# A minibinder against a bacterial DUF2267 protein

The surface our binder covers is mostly one helix of the target, where an aromatic side chain sits among charged neighbors. The target is a bacterial DUF2267 domain-containing protein, and the binder has 64 residues. All structures and binding effects here are computed, not measured, so they may be mistaken.

Target sequence: MKYDQFIKEVQMKIGFGSKDAALIATKATLETLGERLFNGEEKDVAAQLPRELGQYLNKVADRRTFGLDEFVQRVAFREGTDPNVARSHAKGVIGVLHKAVSDGEWDDILSQLPPDMKQFFA

Starting binder: MAGMTQEEREAELEAYYAELVRNGVPIFSGSEAYDRGVALGLDISERMELLRRAREKVAEEAAQ

Modelled complex:
């Protein structure tokens, strides 16, 4: 999936807001996902994305295990939105990510996630 | 960040966030406000907590 197609798909999933809103949501969600993935999984995901998007997964050096509540709060902080808005945006971005990566890569992402995040990603 | 302790960086960022909150200046990834927090070398969990404290402080001030 190419960069412009990814952002357009996100824009459609998060309520047909502006392209800038879709980019903000994409950046916030991918940077946060990059903080949750470990053992090089963030690099493997980035390799299946356009470079402009893959860089967000690789941007952060400090990676930790956390659950869905912290994931949503980090997305909200990065977007400057409340948690309910950020949750909806993150769901949309994750849905487009699922389309963009191979089934094998998707299963690898899910294998690292706690149950609440697996359910949210599903 | 040479010469600043963790406590000094936290105090500086919390005070800065409180000023931004008082003035209605948004904080989001890509804003100058957000980038200053990153430049202070604090992790995202620390920066989120400092913003929460700043908002609480400003809300207390407004209630007086």
């Amino acid at each position: 999936m190419k960069y412009d197609q990814f952002i357009k798909e996100v824009q459609m999933k998060i309520g047909f807001g502006s392209k800038d809103a879709a980019l903000i949501a994409t950046k916030a969600t991918l940077e946060t996902l990059g903080e949750r993935l470990f053992n090089g999984e963030e690099k493997d995901v980035a390799a299946q994305l356009p470079r402009e998007l893959g860089q967000y997964l690789n941007k952060v050096a400090d990676r930790r295990t956390f659950g869905l509540d912290e994931f949503v709060q980090r997305v909200a902080f990065r977007e400057g939105t409340d948690p309910n808005v950020a949750r909806s945006h993150a769901k949309g971005v994750i849905g487009v990510l699922h389309k963009a990566v191979s089934d094998g890569e998707w299963d690898d992402i899910l294998s690292q996630l706690p149950p609440d995040m697996k359910q949210f990603f599903a | 960040m040479a010469g600043m302790t963790q406590e000094e960086r936290e105090a500086e960022l919390e005070a800065y966030y409180a000023e931004l909150v008082r003035n209605g200046v948004p904080i989001f990834s890509g804003s100058e406000a957000y980038d200053r927090g990153v430049a202070l070398g604090l992790d995202i969990s620390e920066r989120m907590e400092l913003l929460r404290r700043a908002r609480e402080k400003v809300a207390e001030e407004a209630a007086q």

At the outset, the binder's Y34, I44, R47, M48 and L51 gather around the target's F77. Binder S45 hydrogen-bonds to target E70 and R74, while S29, in a binder loop, reaches target K27 and R78. Every edit is made to the binder, and each mutant is compared with the parent sequence, the best design so far.

## I44L/S45D

I44L/S45D gives a predicted loss. Both positions lie in the binder's third helix. Leucine keeps isoleucine's contacts with target R74, F77 and R78. Aspartate trades serine's hydrogen bonds for salt bridges to target R64 and R74, but brings its negative charge close to E70. Elsewhere, binder F28 gains packing and S29 loses its hydrogen bond to target K27. Charge repulsion may contribute, though we cannot separate the edits.

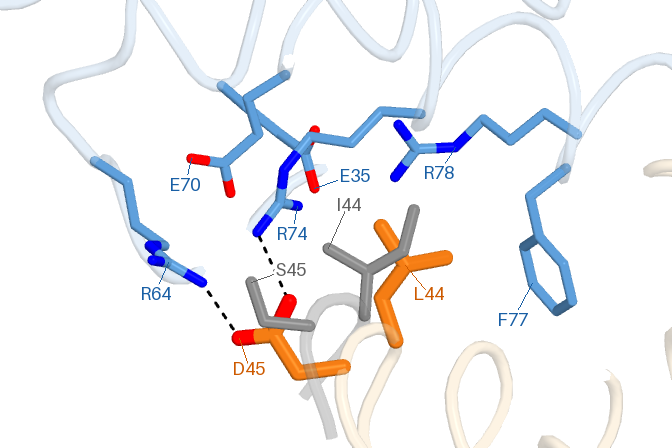
I44L/S45D near target R64, E70, R74 and F77, with old side chains in gray, new ones in orange and target residues in blue. Dashes in these pictures mark polar contacts in a single prediction; the discussion ignores those that don't recur across predictions.

## S45D/M48F

With S45D/M48F, predicted affinity falls sharply, and no reliable bound arrangement emerges. In the parent, M48 lies against target Q73, R74 and F77. A rigid ring may fit there less well than flexible methionine, but the loss of serine's hydrogen bonds could also matter.

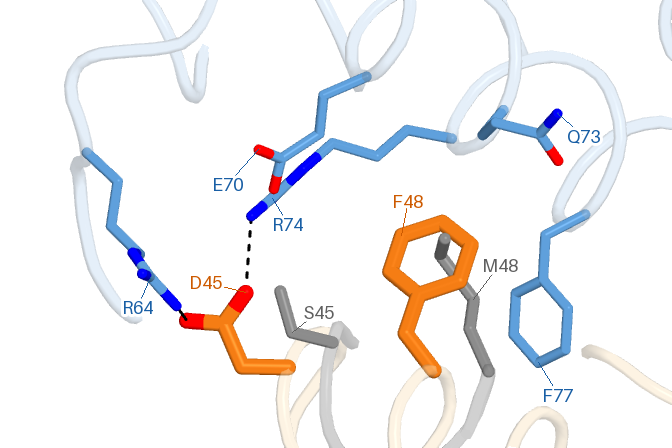
S45D/M48F beside target E70, Q73, R74 and F77.

## F28I/I44L

F28I/I44L is predicted to bind much more weakly, and its placement is uncertain. The parent's loop residue F28 only grazes the target from F77 to G80, while I44 sits against R74, F77 and R78. Both replacements stay hydrophobic, so shape may be the issue, at either position.

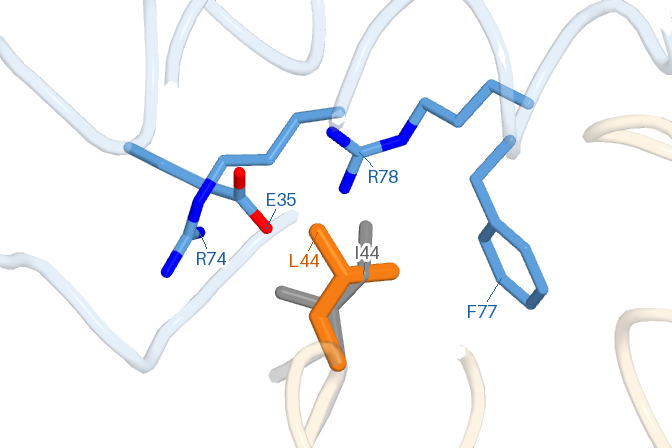
The I44L edit near target R74, F77 and R78.

## Y34W/I44A

For Y34W/I44A we see a large predicted loss, with no dependable model of the complex. Y34, in the second helix, shares target F77 and R78 with I44. Enlarging one side chain while shrinking the other plausibly spoils their joint fit.

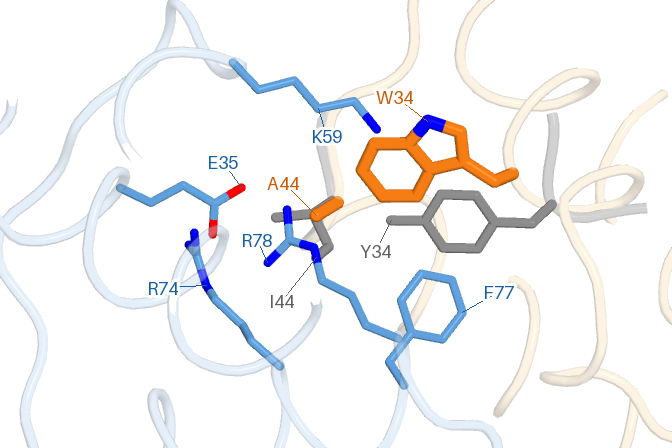
Y34W/I44A overlaid on the parent's pose, near target R74, F77 and R78.

## F28M/S29K

F28M/S29K underperforms badly in silico and cannot be placed with confidence. The parent's S29 hydrogen-bonds to target K27, rests against R78 and pairs with it backbone to backbone. Lysine would add positive charge between those basic residues, although the loss of the F28 ring may count too.

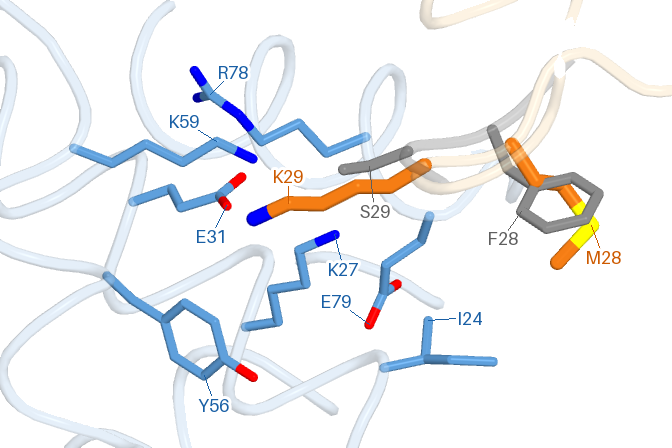
F28M/S29K overlaid on the parent's pose, near target I24, K27, R78 and E79.

## I44V

With I44V alone, predicted binding is reduced. Valine still touches target R74 and F77 but no longer reaches R78. It is just one carbon smaller than isoleucine, which suggests that this position needs to be well filled.

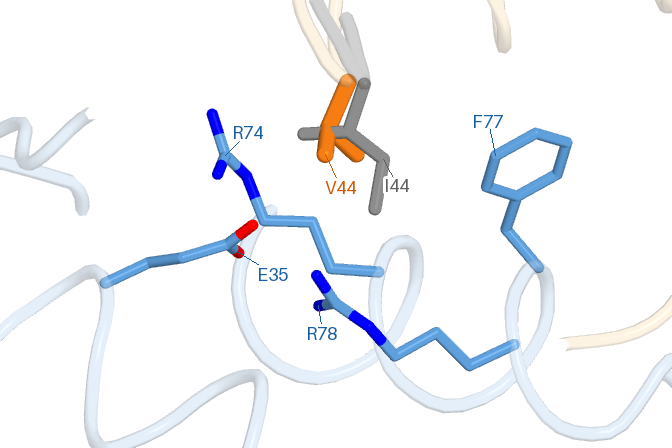
I44V beside target R74, F77 and R78.

## S29D

S29D brings a predicted gain. The hydrogen bond to target K27 becomes a salt bridge, while the packing and backbone hydrogen bond with R78 survive. Aspartate also comes near target E31, but pairing with lysine appears to outweigh that repulsion. We carry S29D forward in the parent sequence.

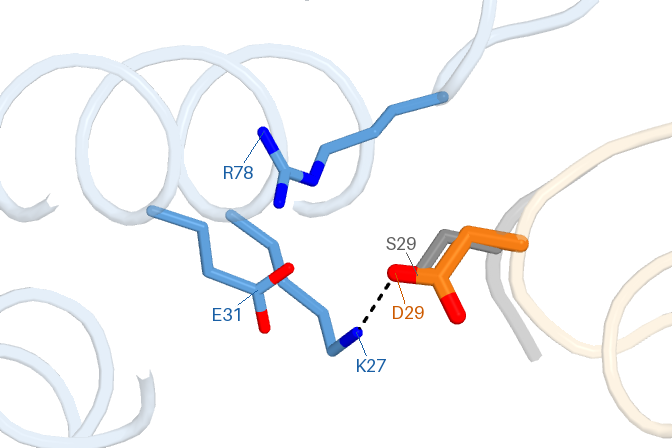
S29D with target K27, E31 and R78.

## I44N

Predicted affinity drops steeply with I44N, leaving no trustworthy pose. Asparagine is close to isoleucine in size, but its polar amide is probably a poor partner for target F77 and the hydrocarbon stems of R74 and R78.

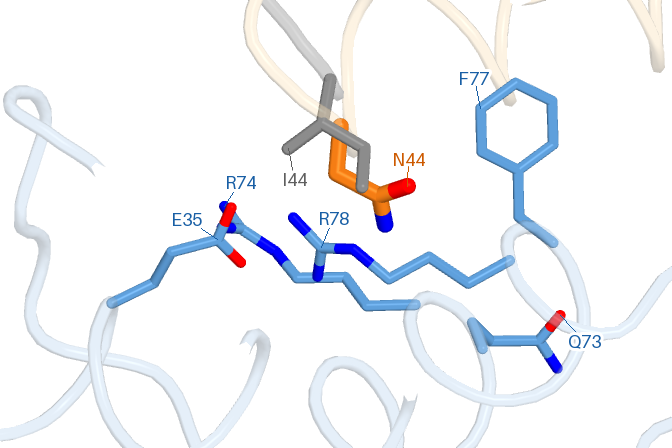
I44N overlaid on the parent's pose, near target R74, F77 and R78.

## I44V again

I44V, now alongside D29, is predicted to bind more weakly than the parent. Once more, valine keeps target R74 and F77 and lets go of R78. The extra carbon seems useful in both backgrounds.

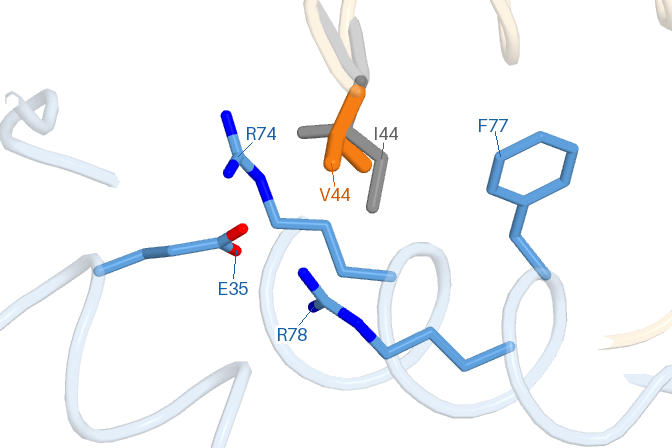
I44V among target R74, F77 and R78.

## D29Y/I44E

D29Y/I44E produces a large predicted loss, and the binder finds no convincing placement. Tyrosine cannot form aspartate's salt bridge with target K27, and glutamate puts charge where isoleucine meets F77. Either could be costly.

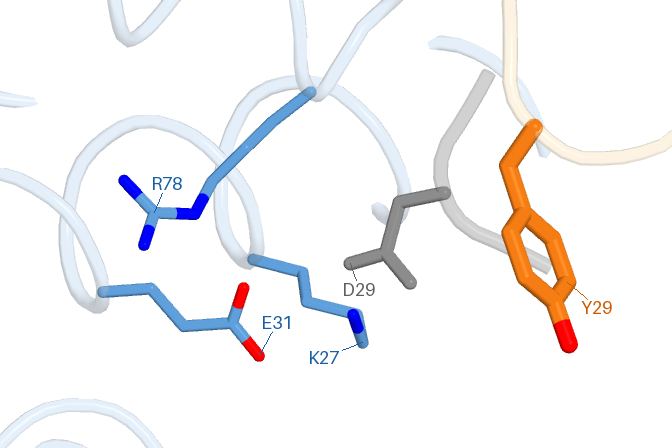
The D29Y edit near target K27, E31 and R78.

## Y17F/D29V

Predicted binding is greatly reduced for Y17F/D29V, whose bound position is unresolved. Y17, in the first helix, only brushes target F77, and phenylalanine removes its hydroxyl. Valine removes the charge that pairs with target K27. That is a plausible cause, but neither edit is tested alone.

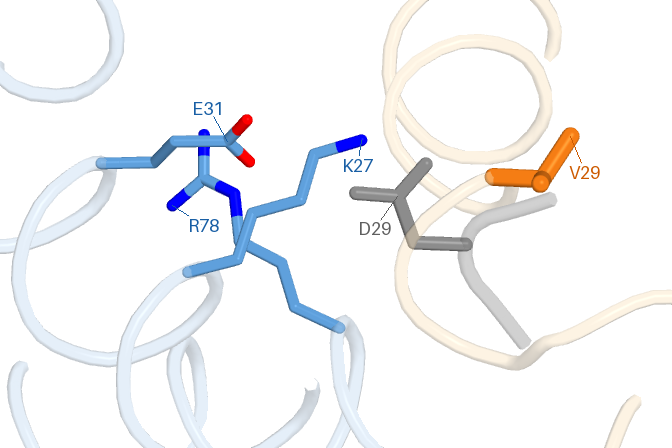
The D29V edit near target K27, E31 and R78.

## I44L/M48Q

I44L/M48Q strongly underperforms in silico, with no reliable complex to inspect. Both parent residues lie against target R74 and F77. Leucine changes the branching and glutamine adds polarity, so together they may disrupt this hydrophobic patch.

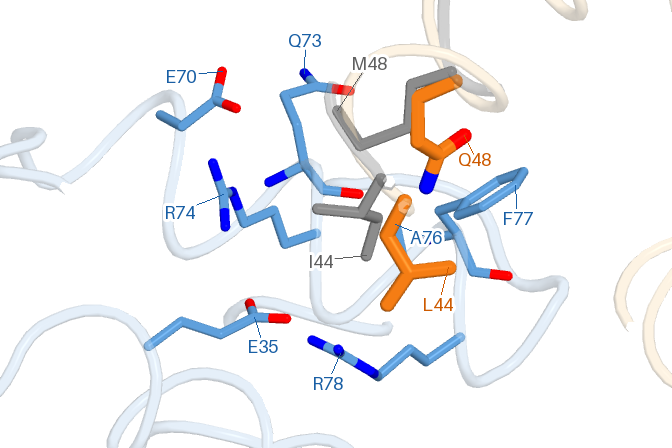
I44L/M48Q overlaid on the parent's pose, near target Q73, R74, F77 and R78.

## S45E

S45E is predicted to bind far more weakly. In the current parent, serine hydrogen-bonds to target R64, E70 and R74. Glutamate leans on R64 and forms salt bridges with both arginines, yet sits close to E70, as aspartate did earlier. A small neutral hydroxyl probably suits these mixed charges better. New salt bridges, then, do not guarantee a predicted gain.

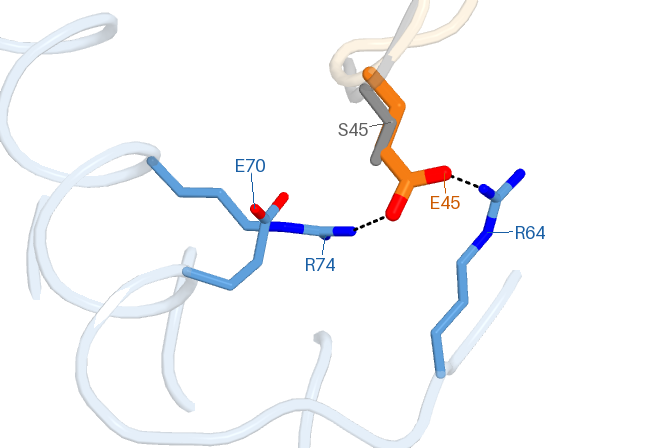
S45E with target R64, E70 and R74.

## Y17L/D43K

With Y17L/D43K, predicted affinity rises sharply. Leucine packs against target F77, which tyrosine hardly reached. In the loop before the third helix, replacing D43 removes a negative charge near target D62, though lysine makes no lasting contact of its own.

The binder also shifts. Its I27 gains contact with target D20 and I24, and F28 with E79. D29 moves away from target E31 and gives up its packing and backbone bond with R78. Better packing and less repulsion may both help, but neither edit can take sole credit. Both join the parent sequence.

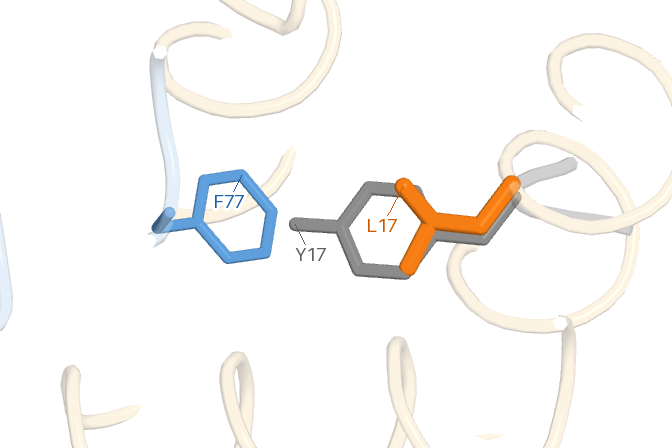
Y17L beside target F77, with the earlier binder overlaid on the new pose.

## F28E

F28E leads to a large predicted loss and an ill-defined pose. In the shifted parent, the ring rests against target E79 and G80. Glutamate would sacrifice that packing and probably repel E79.

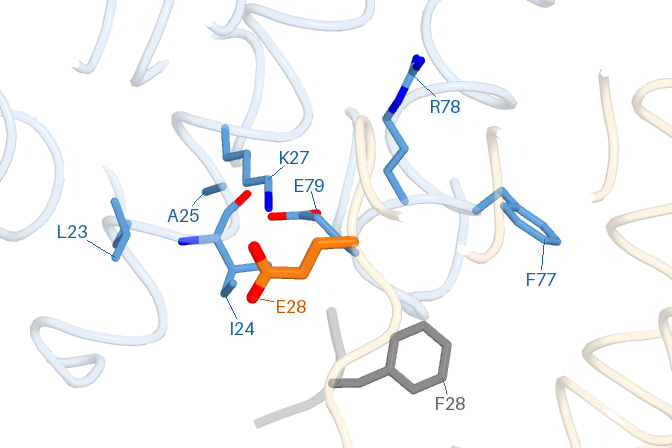
F28E overlaid on the parent's pose, near target I24, R78 and E79.

## L51A

Predicted affinity falls a long way with L51A, and the binder is no longer placed reliably. L51, in the third helix, contacts target F77. Alanine is probably too short to reach the ring, and may leave a gap beside it.

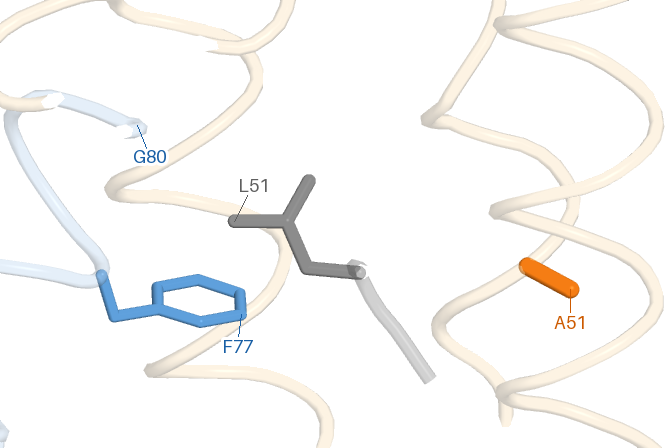
L51A overlaid on the parent's pose, near target F77 and G80.

## What this target wants

The best design carries Y17L/S29D/D43K. It is predicted to bind far more tightly than the starting binder, with a confidently modelled interface.

Final binder: MAGMTQEEREAELEAYLAELVRNGVPIFDGSEAYDRGVALGLKISERMELLRRAREKVAEEAAQ

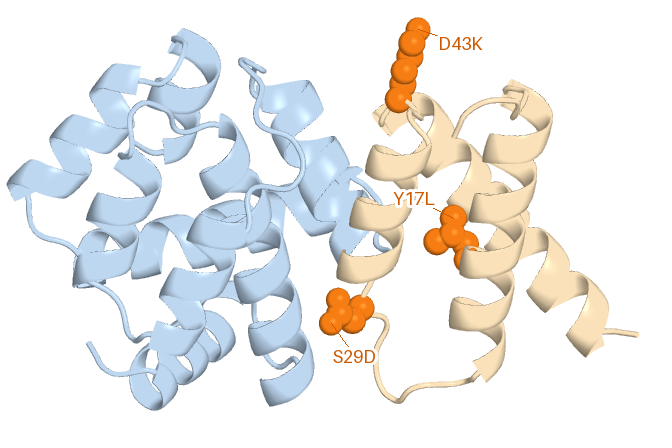
The final complex, with the target in pale blue, the binder in pale orange and side chains that differ from the start as orange spheres.

Above all, the predictions favor close nonpolar packing around target F77, supplied by binder L17, A33, Y34, I44, R47, M48 and L51. Isoleucine at 44 and leucine at 51 have the clearest support. The case for L17, Y34 and M48 rests on contacts and paired edits.

In the binder's loop, they favor hydrophobic I27 against target I24, the F28 ring against E79 and G80, and aspartate at 29 to meet K27. Around the edge, binder S31 and D35 engage target K59, and G30 makes a backbone hydrogen bond with R78, though these positions are untested.

The predictions argue against shrinking binder positions 44 or 51, making 44 polar, or placing an acid at 28 or 45. Removing the acid at 43 may help as well. Overall, they favor keeping F77 well enclosed and choosing each charge with all its target neighbors in mind.